# Minibinder design against a DUF2188 domain-containing protein

The target is a DUF2188 domain-containing protein from Enterobacterales, or possibly one domain of it.

Target sequence: MFNENFLPPDPDNPGWVIAWGVVKSEKWDLAGVYGNQEDANAKAEEMGDDYQVHFGSHKLGTKDFIWND

The site combines the target's strand residues Ile18, Trp20 and Phe55 with loop residues, including Gly35, Asn68 and a proline-rich stretch from Phe6 to Asp12. The starting design is an 80-residue minibinder that meets this surface mainly through helix 3.

Starting sequence: SLEMEKATVAIAQGISAYFVEKVKENANERVLRGVKTFKAIVDILIKRVKDEEVRQSLYGVSLLALHLAQKAERKIKAAQ

Predicted complex (target, then binder):
Amino acid sequence: MFNENFLPPDPDNPGWVIAWGVVKSEKWDLAGVYGNQEDANAKAEEMGDDYQVHFGSHKLGTKDFIWND
Amino acid sequence: SLEMEKATVAIAQGISAYFVEKVKENANERVLRGVKTFKAIVDILIKRVKDEEVRQSLYGVSLLALHLAQKAERKIKAAQ
């Protein structure tokens, strides 16, 4: 599902990687994680207005994604 | 050469590890400027290297540097 093979490890959270995430906050969904904003923006456009792009950290093997404002 | 490009990756990864610790220890304006400058240099290298695996490794370093810059910015703002 997610192409995680070049994403750098999050130095603060073992098992997490730094990524651009495409997320829906209401009825949580993580549609994808990406290494650049452009790919994430394209996915968010495909998914619709409920999805947002954030730069954050993704737990490998899950749908978990966190970011800071 | 590929050997030089691999050495470049190793150096960039070492510098990123240095900044991980500096941002953790003391995230000030000098550190933030250093991280941003480092990212800019890595982004130039990404465009110039020939080997795709080298490019992907450097891209990971660039992404980590972006993370560190944002972390430094948050810590500086929180200290105001």

All structures and outcomes here come from computation, not from experiment. Each trial modifies the baseline, meaning the best design so far, and is compared with it.

## Trial 1

Substituting lysine 24 to arginine in helix 1 is predicted to reinforce the interaction. The lysine only grazes target Asp12, whereas the arginine forms a salt bridge with it and a hydrogen bond to the backbone of target Pro11. Its broad guanidinium group probably helps by serving both partners at once. Arg24 joins the baseline.

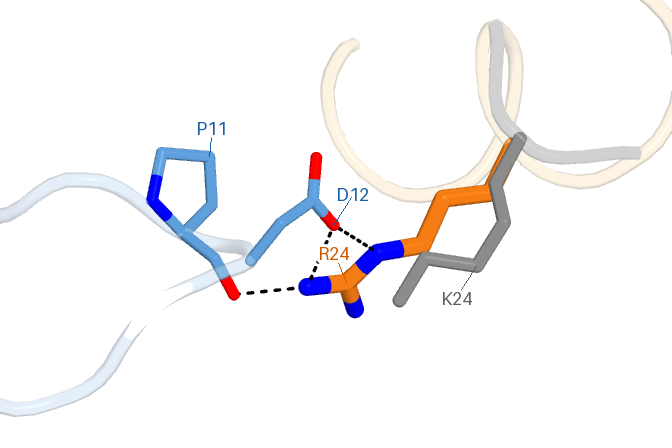
Lysine 24 to arginine, with the old side chain in gray, the new one in orange and target Pro11 and Asp12 in blue. Throughout, dashed lines are the polar contacts of just the one model drawn; the text counts only contacts that most of the models share.

## Trial 2

The variant combining valine 20 to isoleucine, glycine 60 to alanine, leucine 66 to methionine and histidine 67 to lysine is modelled as a compromised binder. In helix 3, Ala60 gains packing against target Pro8, Met66 keeps the leucine's partners, and Lys67 adds salt bridges to target Asp10 and Asp12. In helix 1, Ile20 nearly loses contact with target Pro11. That loss, or a charge beside nonpolar residues, may outweigh the gains, but no substitution is isolated.

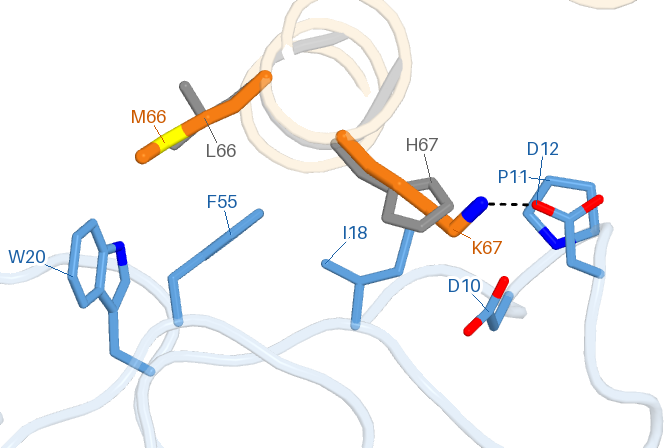
Histidine 67 to lysine and leucine 66 to methionine, with target Asp10, Pro11, Asp12, Ile18, Trp20 and Phe55.

## Trial 3

Arginine 24 to isoleucine is predicted to reduce affinity sharply compared with the baseline. The short, nonpolar side chain can make neither the salt bridge to target Asp12 nor the hydrogen bond to target Pro11. Binder Val20 also comes away from that proline, suggesting that Arg24 helps hold helix 1 against the loop.

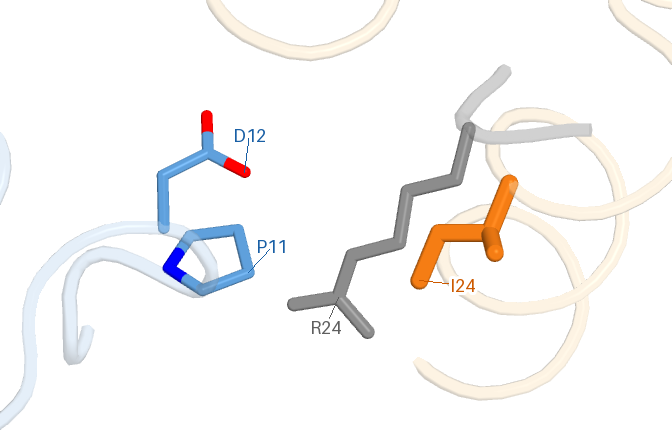
Arginine 24 to isoleucine, with target Pro11 and Asp12.

## Trial 4

The lysine 71 to tyrosine variant is expected to bind far less tightly than the baseline. Lys71, in helix 3, forms a salt bridge with target Asp12 that a neutral ring cannot replace. The variant cannot be placed reliably on the target, so the lost charge pairing is only a likely explanation.

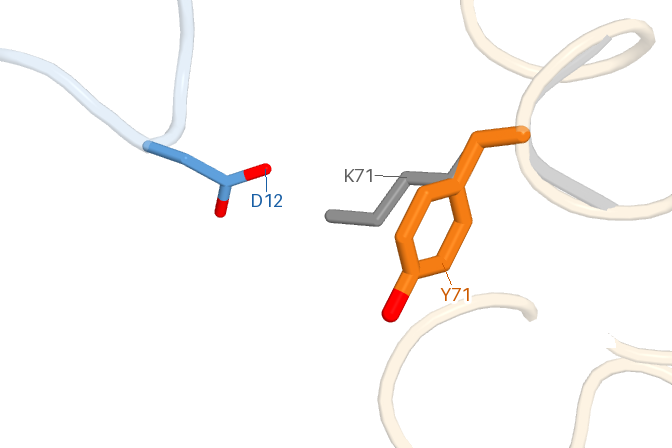
Lysine 71 to tyrosine, laid onto the earlier design's pose beside target Asp12.

## Trial 5

After glutamate 53 to isoleucine, glutamine 56 to asparagine, leucine 63 to asparagine and histidine 67 to aspartate, all in helix 3, the modelled interface is much less stable. Ile53 and Asn56 both lie against target Phe6. Asn63 hydrogen bonds to target Trp20 and the Gly35 backbone but gives up the leucine's contact with target Pro8, while Asp67 brings a like charge near target Asp10. Elsewhere, binder Arg24 loses its salt bridge and binder Arg74 its packing against target Asn68. Repulsion and poorer nonpolar packing may both contribute.

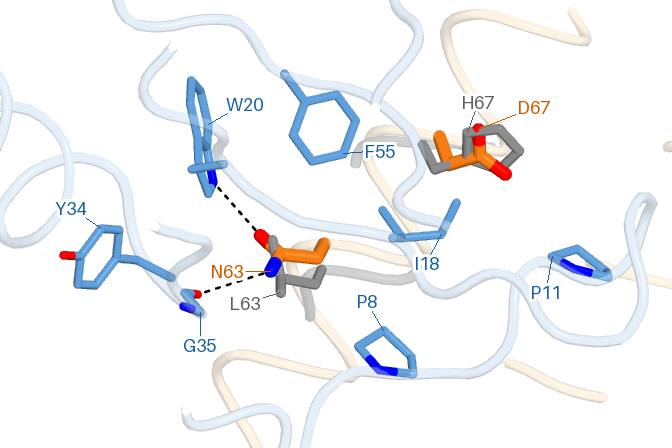
Leucine 63 to asparagine and histidine 67 to aspartate, with target residues including Pro8, Ile18, Trp20, Gly35 and Phe55.

## Trial 6

Arginine 74 to leucine leaves the predicted interaction essentially undisturbed. Either side chain rests against target Asn68 from late in helix 3, so a positive charge seems unnecessary here. The baseline keeps Arg74.

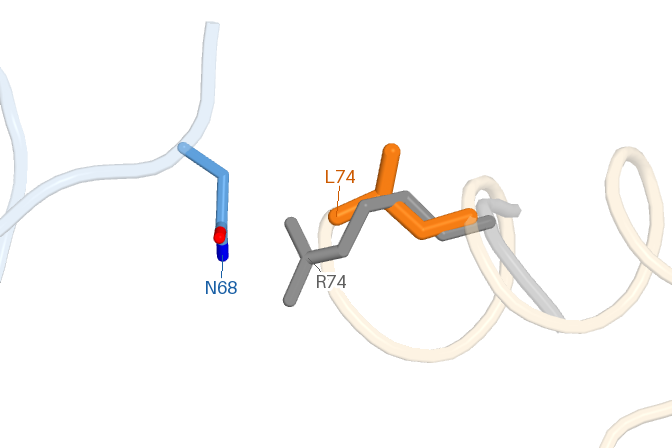
Arginine 74 to leucine, with target Asn68.

## Trial 7

The variant with glutamate 3 to glutamine, valine 49 to alanine, glycine 60 to alanine and histidine 67 to phenylalanine is computed to be an improved binder. Position 3 in helix 1 and position 49 in a loop make no lasting target contact before or after. Ala60 sets a methyl group against target Pro8, which the glycine hardly reaches. Phe67 keeps the histidine's contacts with target Pro11, Ile18 and Phe55 and also meets target Asp10. A nonpolar ring plausibly suits this mostly hydrophobic patch, although the gain cannot be assigned to one substitution. All four are carried forward.

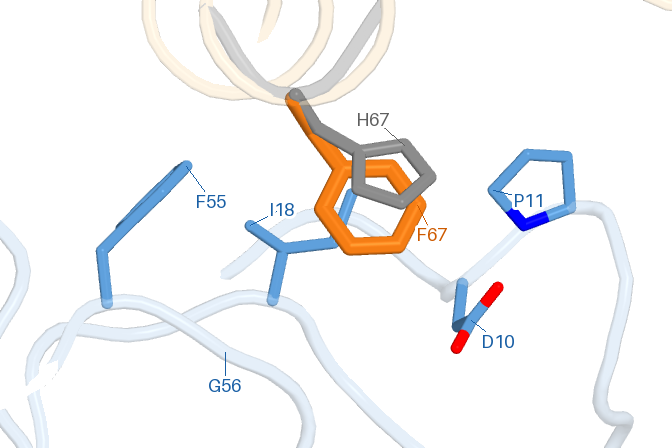
Histidine 67 to phenylalanine, with target Asp10, Pro11, Ile18, Phe55 and Gly56.

## Trial 8

Tyrosine 59 to asparagine, in helix 3, is predicted to enhance affinity. Both residues hydrogen bond to the backbone of target Gly35, but only the tyrosine also packs against it. A small amide appears sufficient for the bond, though the contacts do not explain why it does better. Asn59 enters the baseline.

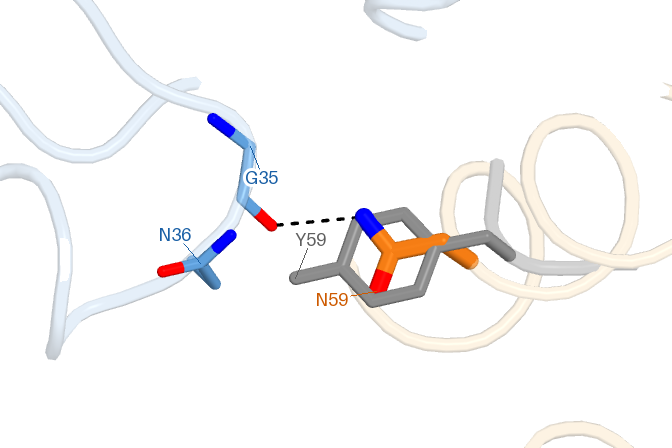
Tyrosine 59 to asparagine, with target Gly35 and Asn36.

## Trial 9

With arginine 24 to valine, glutamine 56 to isoleucine, leucine 66 to tyrosine and phenylalanine 67 to leucine, the design is expected to bind far less tightly. No dependable pose emerges, so the new contacts are unknown. The original residues engage target Phe6, Pro11, Asp12, Ile18, Trp20 and Phe55. Trial 3 makes the loss of Arg24 a suspect, but the other substitutions may also matter.

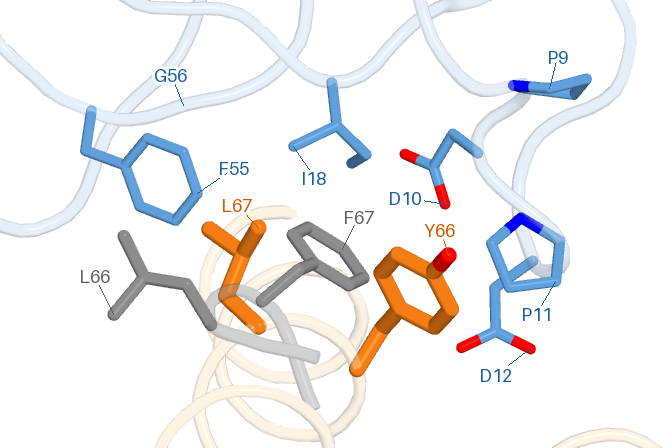
Phenylalanine 67 to leucine and leucine 66 to tyrosine, with target Pro9 through Asp12, Ile18, Phe55 and Gly56.

## Trial 10

After arginine 30 to glutamate, the modelled interface is about as stable as before. Neither residue makes a persistent target contact from this helix 2 position, which probably explains why the charge reversal is tolerated. Arg30 stays.

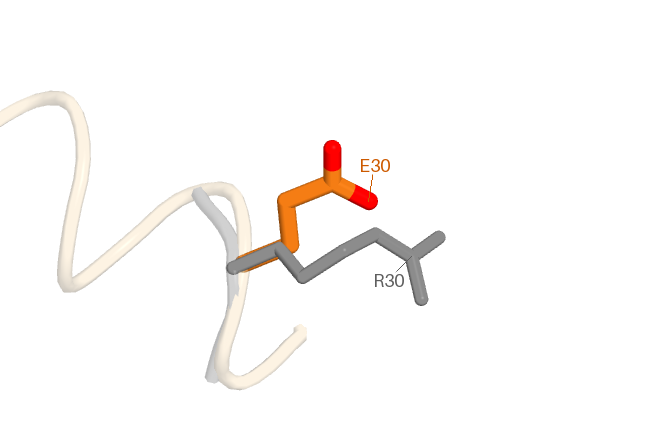
Arginine 30 to glutamate, with no target residue near enough to draw.

## Trial 11

Together, glutamate 53 to alanine, alanine 60 to glutamate, leucine 63 to isoleucine and lysine 71 to glutamate severely undermine the predicted interaction. The binder adopts a different pose. Ala53 lacks the contact with target Phe6 that Glu53 makes in this baseline, and position 60 moves from target Pro8 to Pro9. Ile63 retains target Pro8 but loses Gly35 and Phe55, while Glu71 lies against target Phe55 with no salt bridge to Asp12. New negative charges near the acidic loop may drive the shift, but their effect is not isolated.

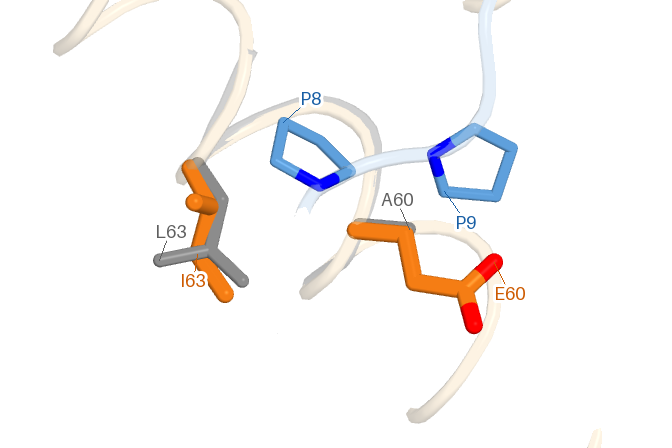
Leucine 63 to isoleucine and alanine 60 to glutamate, with the old binder laid onto the new pose beside target Pro8 and Pro9.

## Trial 12

The alanine 60 to tyrosine variant is modelled as a weaker binder. Alanine touches only target Pro8, while tyrosine spreads across target Phe6, Leu7, Pro8 and Pro9. The wider contact brings no benefit, perhaps because the ring is too bulky for helix 3 to sit comfortably against the loop.

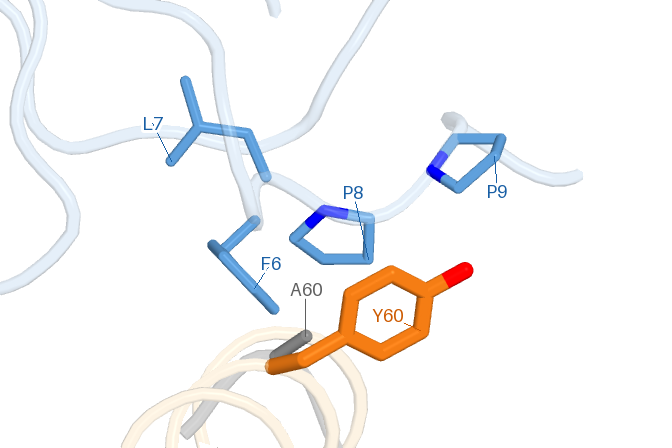
Alanine 60 to tyrosine, with target Phe6, Leu7, Pro8 and Pro9.

## Trial 13

Glutamine 56 to glutamate, glutamine 70 to valine, lysine 71 to histidine and arginine 74 to aspartate are together predicted to reduce affinity greatly. Glu56 and Val70 still meet target Phe6 and Phe55 respectively, and Asp74 keeps the baseline's hydrogen bond to target Asn68 without the packing. His71 only brushes that asparagine and makes no salt bridge to target Asp12. Losing the bridge fits trials 4 and 11, though a more negative helix 3 may add to the cost.

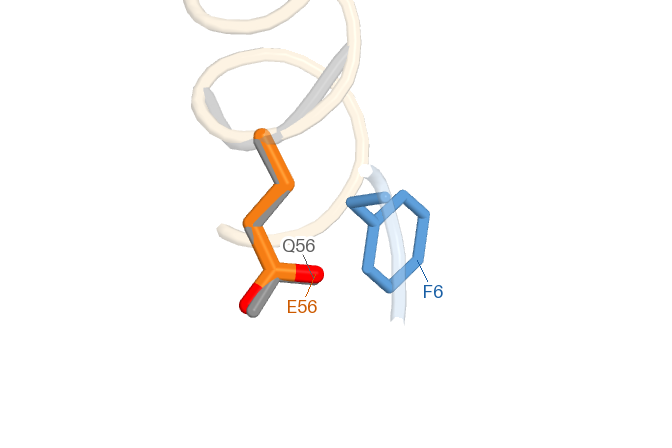
Glutamine 56 to glutamate, with target Phe6.

## Trial 14

The leucine 63 to aspartate variant is expected to bind much less tightly than the baseline. The leucine nestles among target Pro8, Gly35 and Phe55, whereas the variant has no trustworthy placement. Burying a carboxylate against this largely nonpolar surface is probably costly.

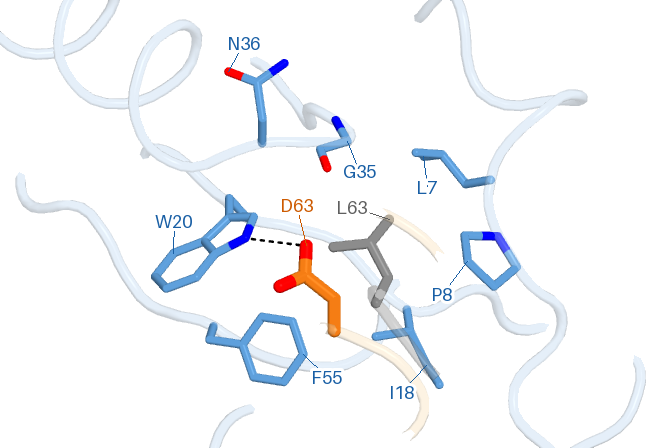
Leucine 63 to aspartate, with target residues including Pro8, Ile18, Trp20, Gly35 and Phe55.

## Trial 15

After glutamine 56 to lysine, the computed interface is roughly as stable as before. Both side chains lean on target Phe6, plausibly through their methylene groups. The baseline retains Gln56.

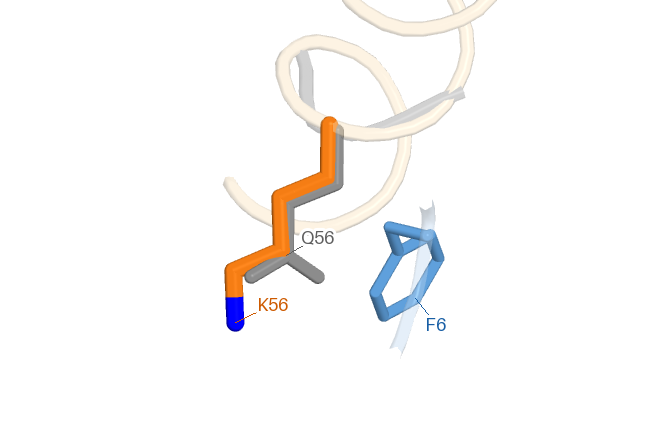
Glutamine 56 to lysine, with target Phe6.

## Trial 16

Valine 20 to leucine leaves the predicted interaction largely unchanged. Leucine covers target Pro11 as valine does, and binder Leu63 loses its contact with target Phe55 at no clear overall cost. Val20 is kept.

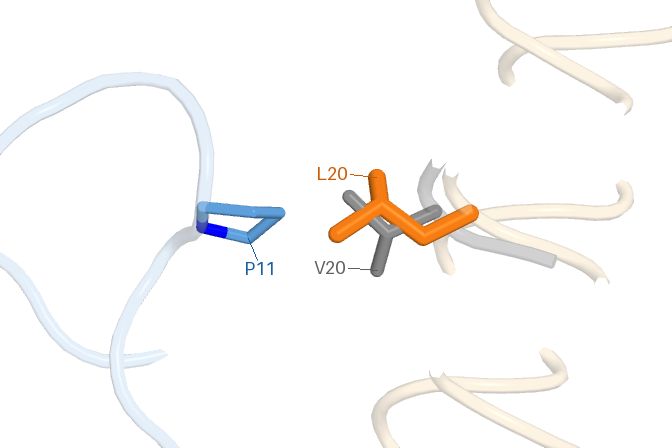
Valine 20 to leucine, with target Pro11.

## Final design

The best design is the one from trial 8. It carries glutamate 3 to glutamine, lysine 24 to arginine, valine 49 to alanine, tyrosine 59 to asparagine, glycine 60 to alanine and histidine 67 to phenylalanine. It is predicted to bind far better than the starting design, and its interface is modelled with confidence.

Final sequence: SLQMEKATVAIAQGISAYFVEKVRENANERVLRGVKTFKAIVDILIKRAKDEEVRQSLNAVSLLALFLAQKAERKIKAAQ

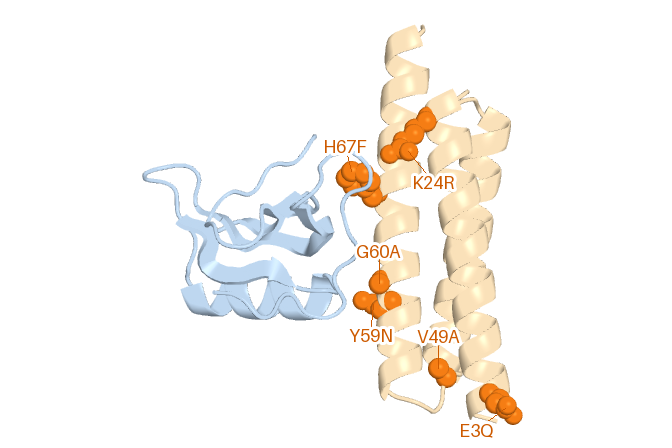
The final complex, with the target in pale blue, the binder in pale orange and side chains that differ from the start as orange spheres.

## What this target wants from a binder

The predictions favor a nonpolar center on helix 3, where binder Leu63, Leu64, Leu66 and Phe67 cover target Pro8, Pro11, Ile18, Trp20 and Phe55. Beside it, they favor positive side chains, binder Arg24 and Lys71, paired with target Asp12. Asparagine is preferred to tyrosine at binder position 59 for the hydrogen bond to target Gly35, and alanine to tyrosine at position 60 against target Pro8. The binder tolerates leucine at 20 or 74, glutamate at 30 and lysine at 56.

The predictions argue most clearly against removing the binder's positive charge at 24 or 71, placing an acid at 63, or putting a bulky ring at 60. Charged residues at 67 and added acids along the contact face of helix 3 also look unfavorable, although that evidence comes from combined substitutions.